Interviewer: The target is a bacterial YueH-like family protein, or possibly one domain of it: MKIKQLCHNSLRMNVYFYQNVDKEVMMIAIPDIYWSVELPIEMSKDEIHEELLMQFFNFYTENEADALARDICELIATN

The starting binder is a nanobody, numbered sequentially along its chain: QVQLQESGGGLVQPGGSLRLSCAASGTGDLGDNLGWYRQAPGKERELVASILWGDDPGYAESVEGRFTISRDNVKNTLYLQMNSLKPEDTAMYYCRDFLENSWGQGTQVTVSS

Predicted structure:
């Protein structure tokens, strides 16, 4: 399990990353906005971005959703 | 454009140990999300160990406590240390870079007396 931080609209948020190898999934959770998703571990960076964008459209404008999705994807591939 | 090549497989007795290597070559480095899969004859390929987000290891229940996944960024290599091997660990083992969707060609592990 990893906890990383991002800043979105001046709000500093914890982003939680879990993996479940037997189920071949990862989980991304942001408690500060009451949101989480379970995704296949096998997803590529582009597939993850598209799925996050699609989920955030339910809560945000397109520009905000895209910015948040990009920020999370940077956390996934940092280093 | 990372290319992956596994090595270190072989024939070993039950209770033995092997260390698998997955070397990255070409113009790219190993990414932050990596895994080892295995496929036994007549079975579906299954994920047995992974490192996600650069340094978070995870294991299938069937190998936890016996297998250890690790990486060496200087050598650009992913490892799988397999201890206390059982006949049911017999399979072709593959490494995968998830974010690049890259696979190695596999290395055979056979656990037999």
């Amino acid at each position: 399990m990893k906890i990383k931080q991002l800043c979105h609209n001046s709000l500093r948020m914890n982003v939680y990353f879990y993996q479940n190898v037997d189920k071949e999934v990862m989980m991304i959770a942001i408690p500060d906005i009451y949101w989480s998703v379970e995704l296949p571990i096998e997803m590529s960076k582009d597939e993850i971005h598209e799925e996050l964008l699609m989920q955030f459209f339910n809560f945000y404008t397109e520009n905000e959703a895209d910015a948040l999705a990009r920020d999370i994807c940077e956390l996934i591939a940092t280093n | 454009q990372v290319q992956l090549q596994e090595s270190g497989g072989g024939l070993v007795q039950p209770g033995g140990s092997l260390r698998l290597s997955c070397a990255a070559s070409g113009t790219g480095d190993l990414g932050d999300n990596l895994g080892w899969y295995r496929q036994a004859p007549g079975k579906e390929r299954e994920l047995v160990a992974s490192i996600l987000w650069g340094d978070d290891p995870g294991y299938a229940e069937s190998v936890e406590g016996r297998f250890t996944i690790s990486r060496d960024n200087v050598k650009n290599t992913l490892y799988l240390q397999m201890n206390s091997l059982k006949p049911e660990d017999t399979a072709m083992y593959y490494c995968r870079d998830f974010l690049e969707n890259s696979w190695g060609q596999g290395t055979q592990v056979t656990v037999s007396s």

Where do they meet?

Designer: The nanobody's CDR2 lies against the target's N-terminus and strand residues Lys2, Phe17, Tyr18, Gln19 and Met26. CDR3 reaches target Ile41 and Glu42 in a loop, plus helical Lys45 and Ile76. CDR1 touches target Ala77, and the framework meets the region from Val21 to Glu24. All structures and outcomes here are computed predictions, with no experimental check.

Interviewer: Each mutant is compared with the parent, the best design so far. What happens with S50Y in CDR2 and R96Y in CDR3 together?

Designer: The pair is predicted to be strongly deleterious. In the parent, binder Ser50 hydrogen-bonds to target Gln19, and binder Arg96 rests against target Glu42. The mutant cannot be placed reliably, so its contacts are unknown. Two bulky rings may be hard to accommodate, but neither swap can be blamed individually.

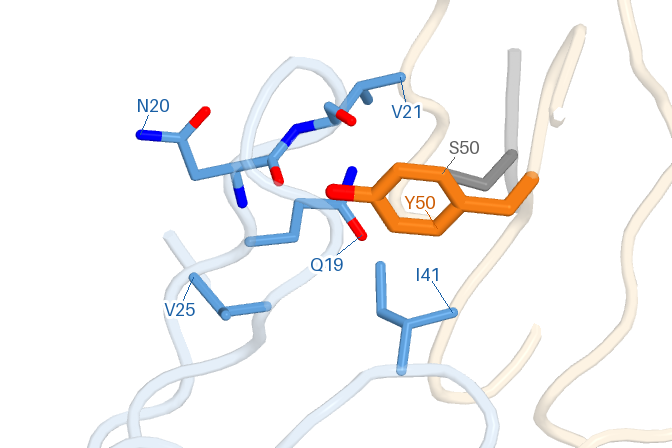
S50Y near target Gln19, Val21 and Ile41, with the old side chain gray, the new one orange and target residues blue. These views use one predicted model apiece and draw its polar contacts as dashes; some don't hold up in repeat predictions, and the text doesn't count them.

Interviewer: What about L52P, in CDR2?

Designer: Predicted binding is greatly reduced. Binder Leu52 lies against target Gln19 and Ile41, whereas proline reaches only Gln19. Binder Asp32, Leu47 and Trp53 also lose contacts. Proline probably removes useful hydrophobic reach while constraining the loop's backbone.

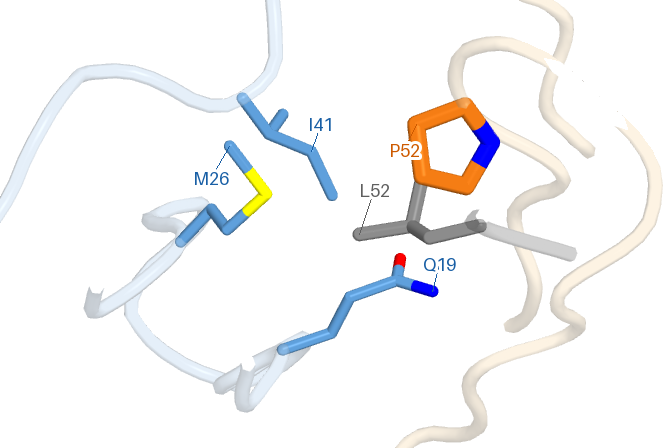
L52P with target Gln19, Met26 and Ile41.

Interviewer: And D56G, further along that loop?

Designer: That mutant is expected to be a much weaker binder. Binder Asp56 touches target Met1 and Lys2, and hydrogen-bonds to the Met1 backbone and to Gln19. Glycine retains only a bond from its own backbone to Gln19. The binder shifts, gaining contacts with target Glu24 and Lys45 but losing others through its Asp32 and Leu47. The aspartate seems to anchor CDR2 at the target's N-terminus.

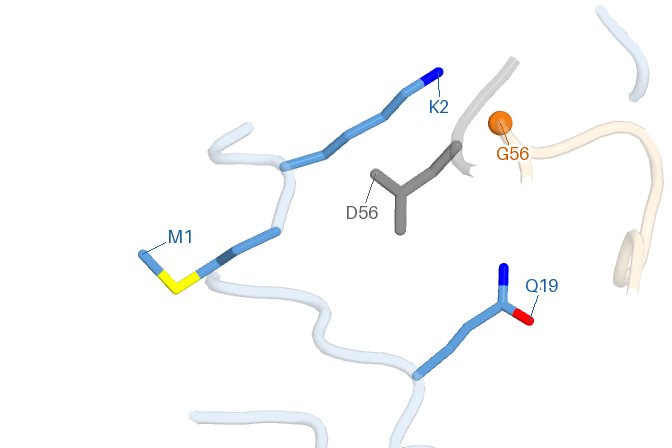
D56G with target Met1, Lys2 and Gln19.

Interviewer: How does D56K fare?

Designer: It is expected to reduce affinity. Lysine keeps the backbone bond to target Gln19 but leaves Met1 and Lys2, hydrogen-bonding instead to target Asn79 and the Thr78 backbone as the binder shifts. A positive charge plausibly sits poorly near the N-terminus and Lys2, and the new bonds apparently don't compensate.

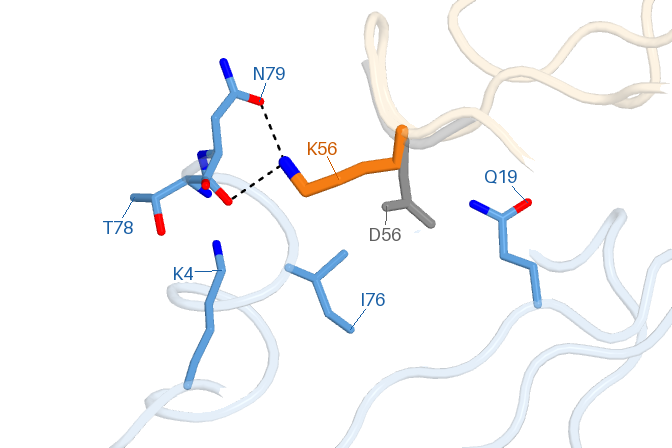
D56K with target Lys4, Gln19, Thr78 and Asn79, the old binder overlaid on the new pose.

Interviewer: What does Y59V do, at the end of CDR2?

Designer: It is predicted to be neutral. Tyrosine and valine both just graze target Val21, so the ring seems to contribute little. The parent keeps Tyr59.

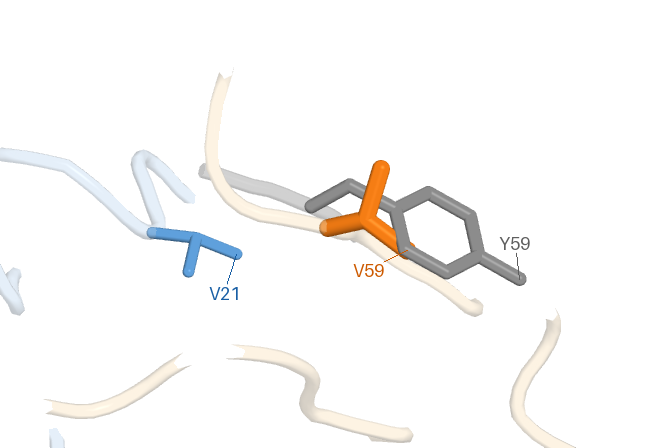
Y59V beside target Val21.

Interviewer: Back at position 56, what about D56E?

Designer: Predicted binding is essentially unchanged. Glutamate preserves the Met1 contacts and the backbone bond to target Gln19, while giving up the other Gln19 bond and the Lys2 contact. That suggests an acidic group reaching Met1 matters more than those two details. Asp56 stays.

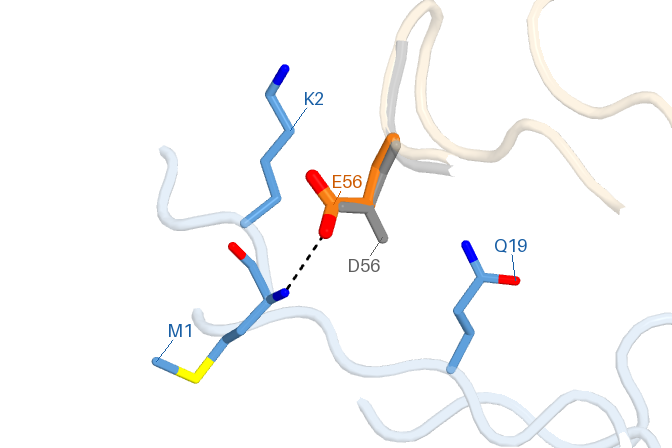
D56E with target Met1, Lys2 and Gln19.

Interviewer: And Y59K?

Designer: No real change in affinity is expected. Lysine, like tyrosine, only brushes target Val21. This position appears peripheral enough to accept a charge, and the parent stands.

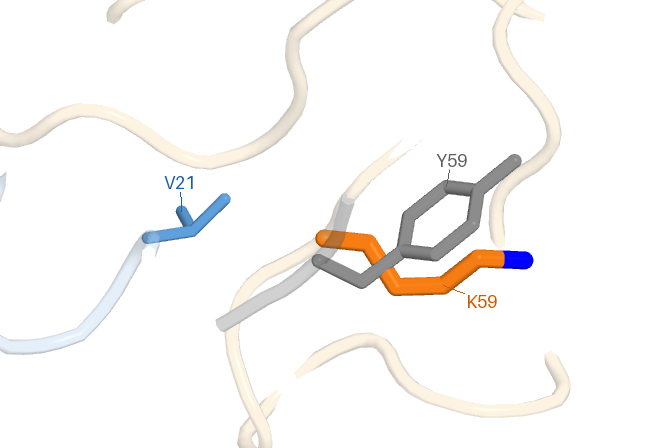
Y59K beside target Val21.

Interviewer: What if CDR2 takes both D55S and D56T?

Designer: The double mutant is expected to be a weaker binder. Binder Asp55 forms a salt bridge with target Lys2, while serine hydrogen-bonds to target Asn79 instead. Threonine at 56 keeps only the backbone bond to Gln19, and binder Trp53 loses Lys2 too. Releasing the target's N-terminus fits the earlier losses at 56, though the two swaps' effects can't be separated.

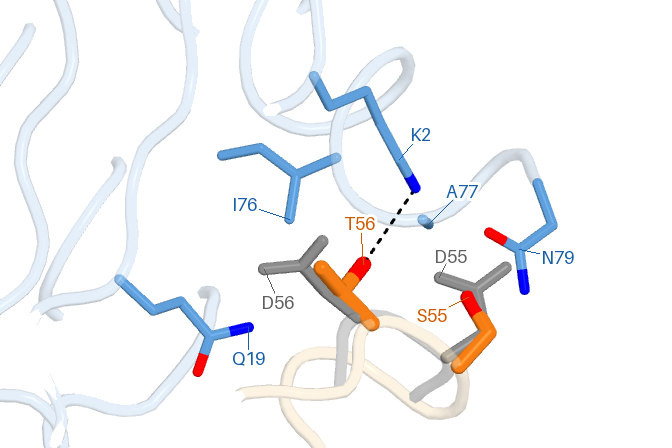
D55S and D56T with target Lys2, Gln19 and Asn79, the old binder overlaid on the new pose.

Interviewer: How about W53F with P57N, also in CDR2?

Designer: Together they are predicted to be beneficial, and this mutant becomes the parent. Binder Trp53 spreads across target Lys2, Phe17, Tyr18, Gln19, Met26 and Ile76. Phenylalanine keeps the hydrophobic partners Phe17, Met26 and Ile76, and its backbone hydrogen-bonds to target Lys4. Position 57 hardly meets Gln19 in either form. Binder Asn33 gains a bond to the target Ile76 backbone, while binder Leu99 loses touch with that residue. The smaller ring may fit better, or removing proline may relax the loop, so the credit belongs to the pair.

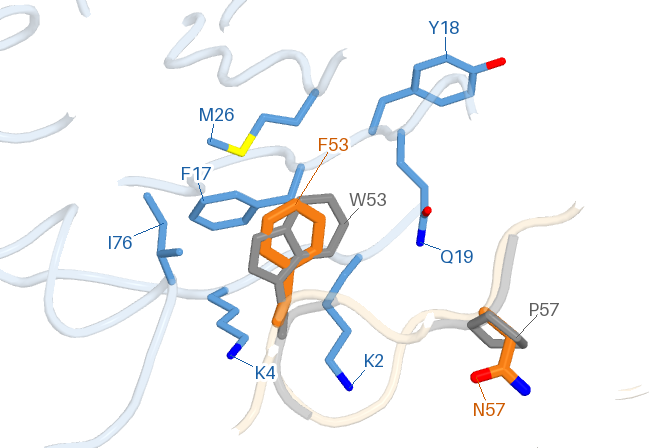
W53F and P57N with target Lys4, Phe17, Gln19, Met26 and Ile76.

Interviewer: On that parent, what does F98W do in CDR3?

Designer: It is expected to reduce affinity sharply. Binder Phe98 now rests on target Ile41. Tryptophan adds Glu42, which also gains a hydrogen bond from binder Tyr37. But binder Asp32 loses its contact with target Ala77 and the hydrogen bonds it makes to Thr78 in this parent. The larger ring may tip CDR1 away from the target's C-terminal end.

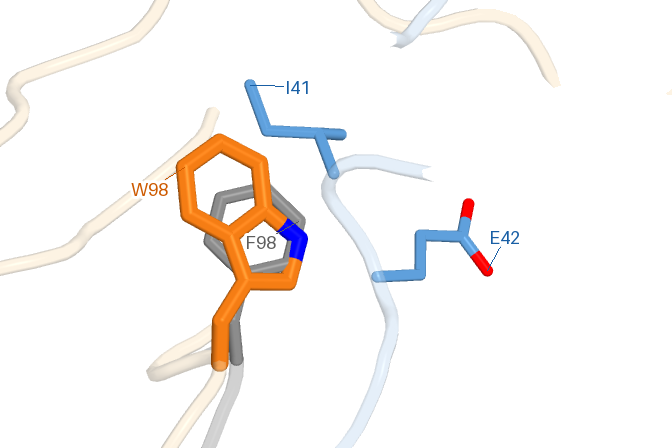
F98W with target Ile41 and Glu42.

Interviewer: And D55E, in CDR2?

Designer: Predicted binding is reduced. Both acids lie against target Lys2 and form the salt bridge, but binder Asn33 loses its bond to the target Ile76 backbone. The longer side chain might nudge the binder, although the local contacts don't explain the loss.

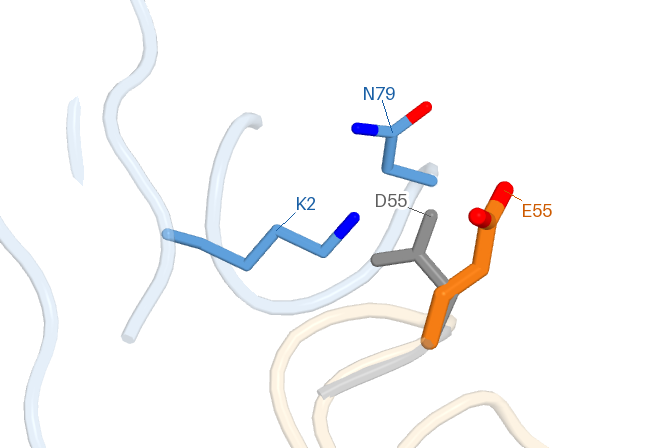
D55E with target Lys2 and Asn79.

Interviewer: What happens with F98I?

Designer: This swap is expected to enhance affinity, and it is carried forward. Isoleucine sits against target Ile41 just as phenylalanine does, so the contacts don't reveal why. Taken with the tryptophan result, it suggests this spot prefers a compact hydrophobic side chain.

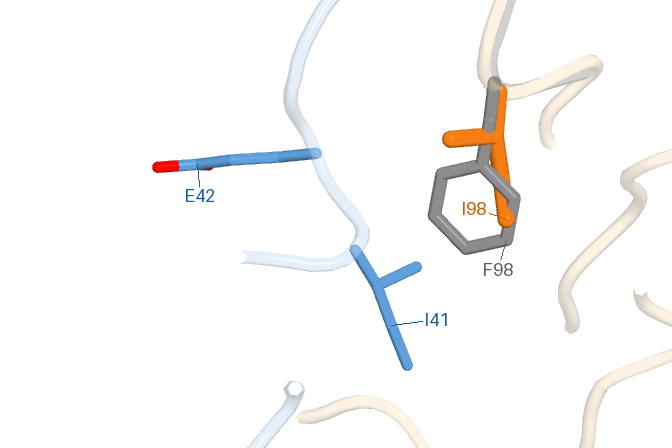
F98I with target Ile41 and Glu42.

Interviewer: How does D55N compare with that new parent?

Designer: It is predicted to be neutral, so Asp55 remains. Asparagine still touches target Lys2 but cannot form the salt bridge. Since glutamate keeps the charge and fares worse, size may matter more than charge here.

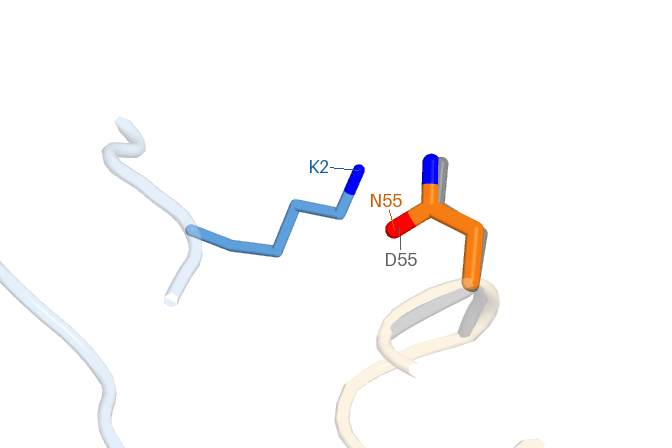
D55N beside target Lys2.

Interviewer: Over in CDR1, what about D32S?

Designer: Predicted binding is improved, making this the new parent. Binder Asp32 touches target Ala77 and hydrogen-bonds to Thr78. Serine keeps Ala77, bonds to the Ile76 backbone, and uses its own backbone to bond to Asn79. Elsewhere, binder Leu47 gains target Ile41, Phe53 gains Lys2, and Arg96 bonds to the Glu42 backbone, while binder Asp56 and Leu99 lose Lys2 and Ser44 respectively. A small hydroxyl probably suits the end of this helix, where exposed backbone carbonyls favor a hydrogen-bond donor over a negative charge.

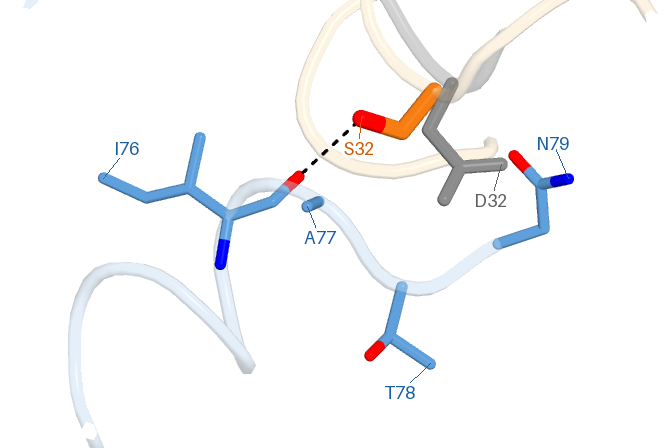
D32S with target Ile76, Ala77, Thr78 and Asn79.

Interviewer: And Y59L, in CDR2?

Designer: Expected affinity stays about the same, and so does the parent. Leucine makes the same glancing contact with target Val21 as tyrosine, consistent with valine and lysine there.

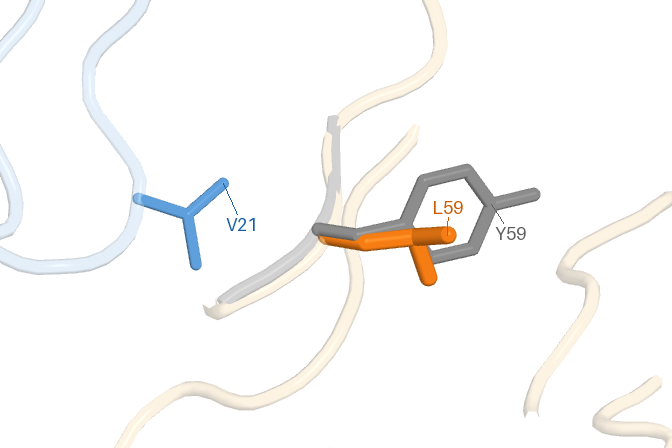
Y59L beside target Val21.

Interviewer: What does S32L do in CDR1?

Designer: It is predicted to be highly deleterious. Leucine lies against target Ala77, Thr78 and Asn79, but serine's hydrogen bonds to Ile76 and Asn79 are both gone. Hydrophobic bulk seems a poor substitute for polar bonds at this site.

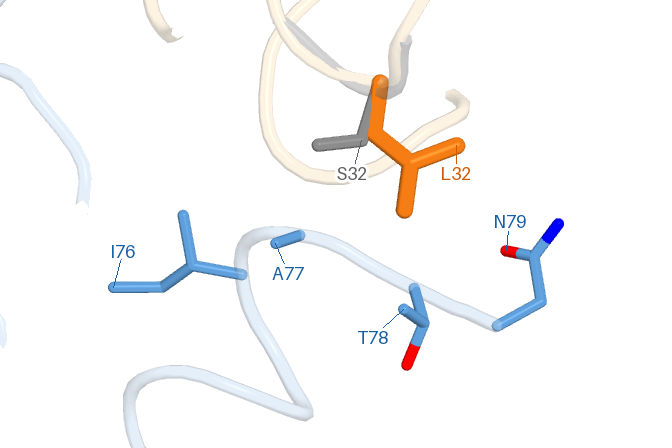
S32L with target Ile76, Ala77, Thr78 and Asn79.

Interviewer: Which design comes out best overall?

Designer: The one carrying D32S, W53F, P57N and F98I, which has a confidently modelled interface and is expected to be a much stronger binder than the start: QVQLQESGGGLVQPGGSLRLSCAASGTGDLGSNLGWYRQAPGKERELVASILFGDDNGYAESVEGRFTISRDNVKNTLYLQMNSLKPEDTAMYYCRDILENSWGQGTQVTVSS

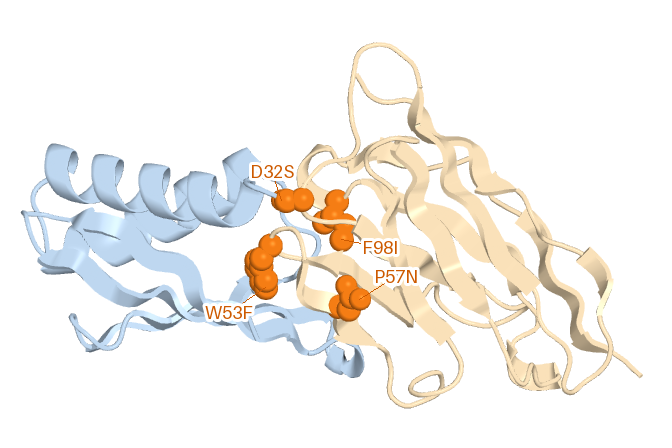
The final complex, with the target pale blue, the binder pale orange and side chains that differ from the start as orange spheres.

Interviewer: So what does this target want from a binder?

Designer: The predictions favor three areas of contact. In CDR2, they favor an acid at 56 reaching target Met1, Leu52 against Gln19 and Ile41, and Phe53 over Phe17 and Met26, though that ring is assessed only alongside Asn57. Position 55 suits a short aspartate or asparagine beside target Lys2. In CDR3, compact Ile98 suits target Ile41. In CDR1, small, polar Ser32 suits the backbone from target Ile76 to Asn79. Binder Ser50 and Arg96 hold their bonds to target Gln19 and Glu42, while position 59 tolerates varied side chains.

The predictions disfavor proline at 52, glycine or lysine at 56, glutamate at 55, tryptophan at 98 and leucine at 32, along with the pairs S50Y with R96Y and D55S with D56T. Across these mutants, they favor modest side chains that preserve contact with both ends of the target chain over added bulk.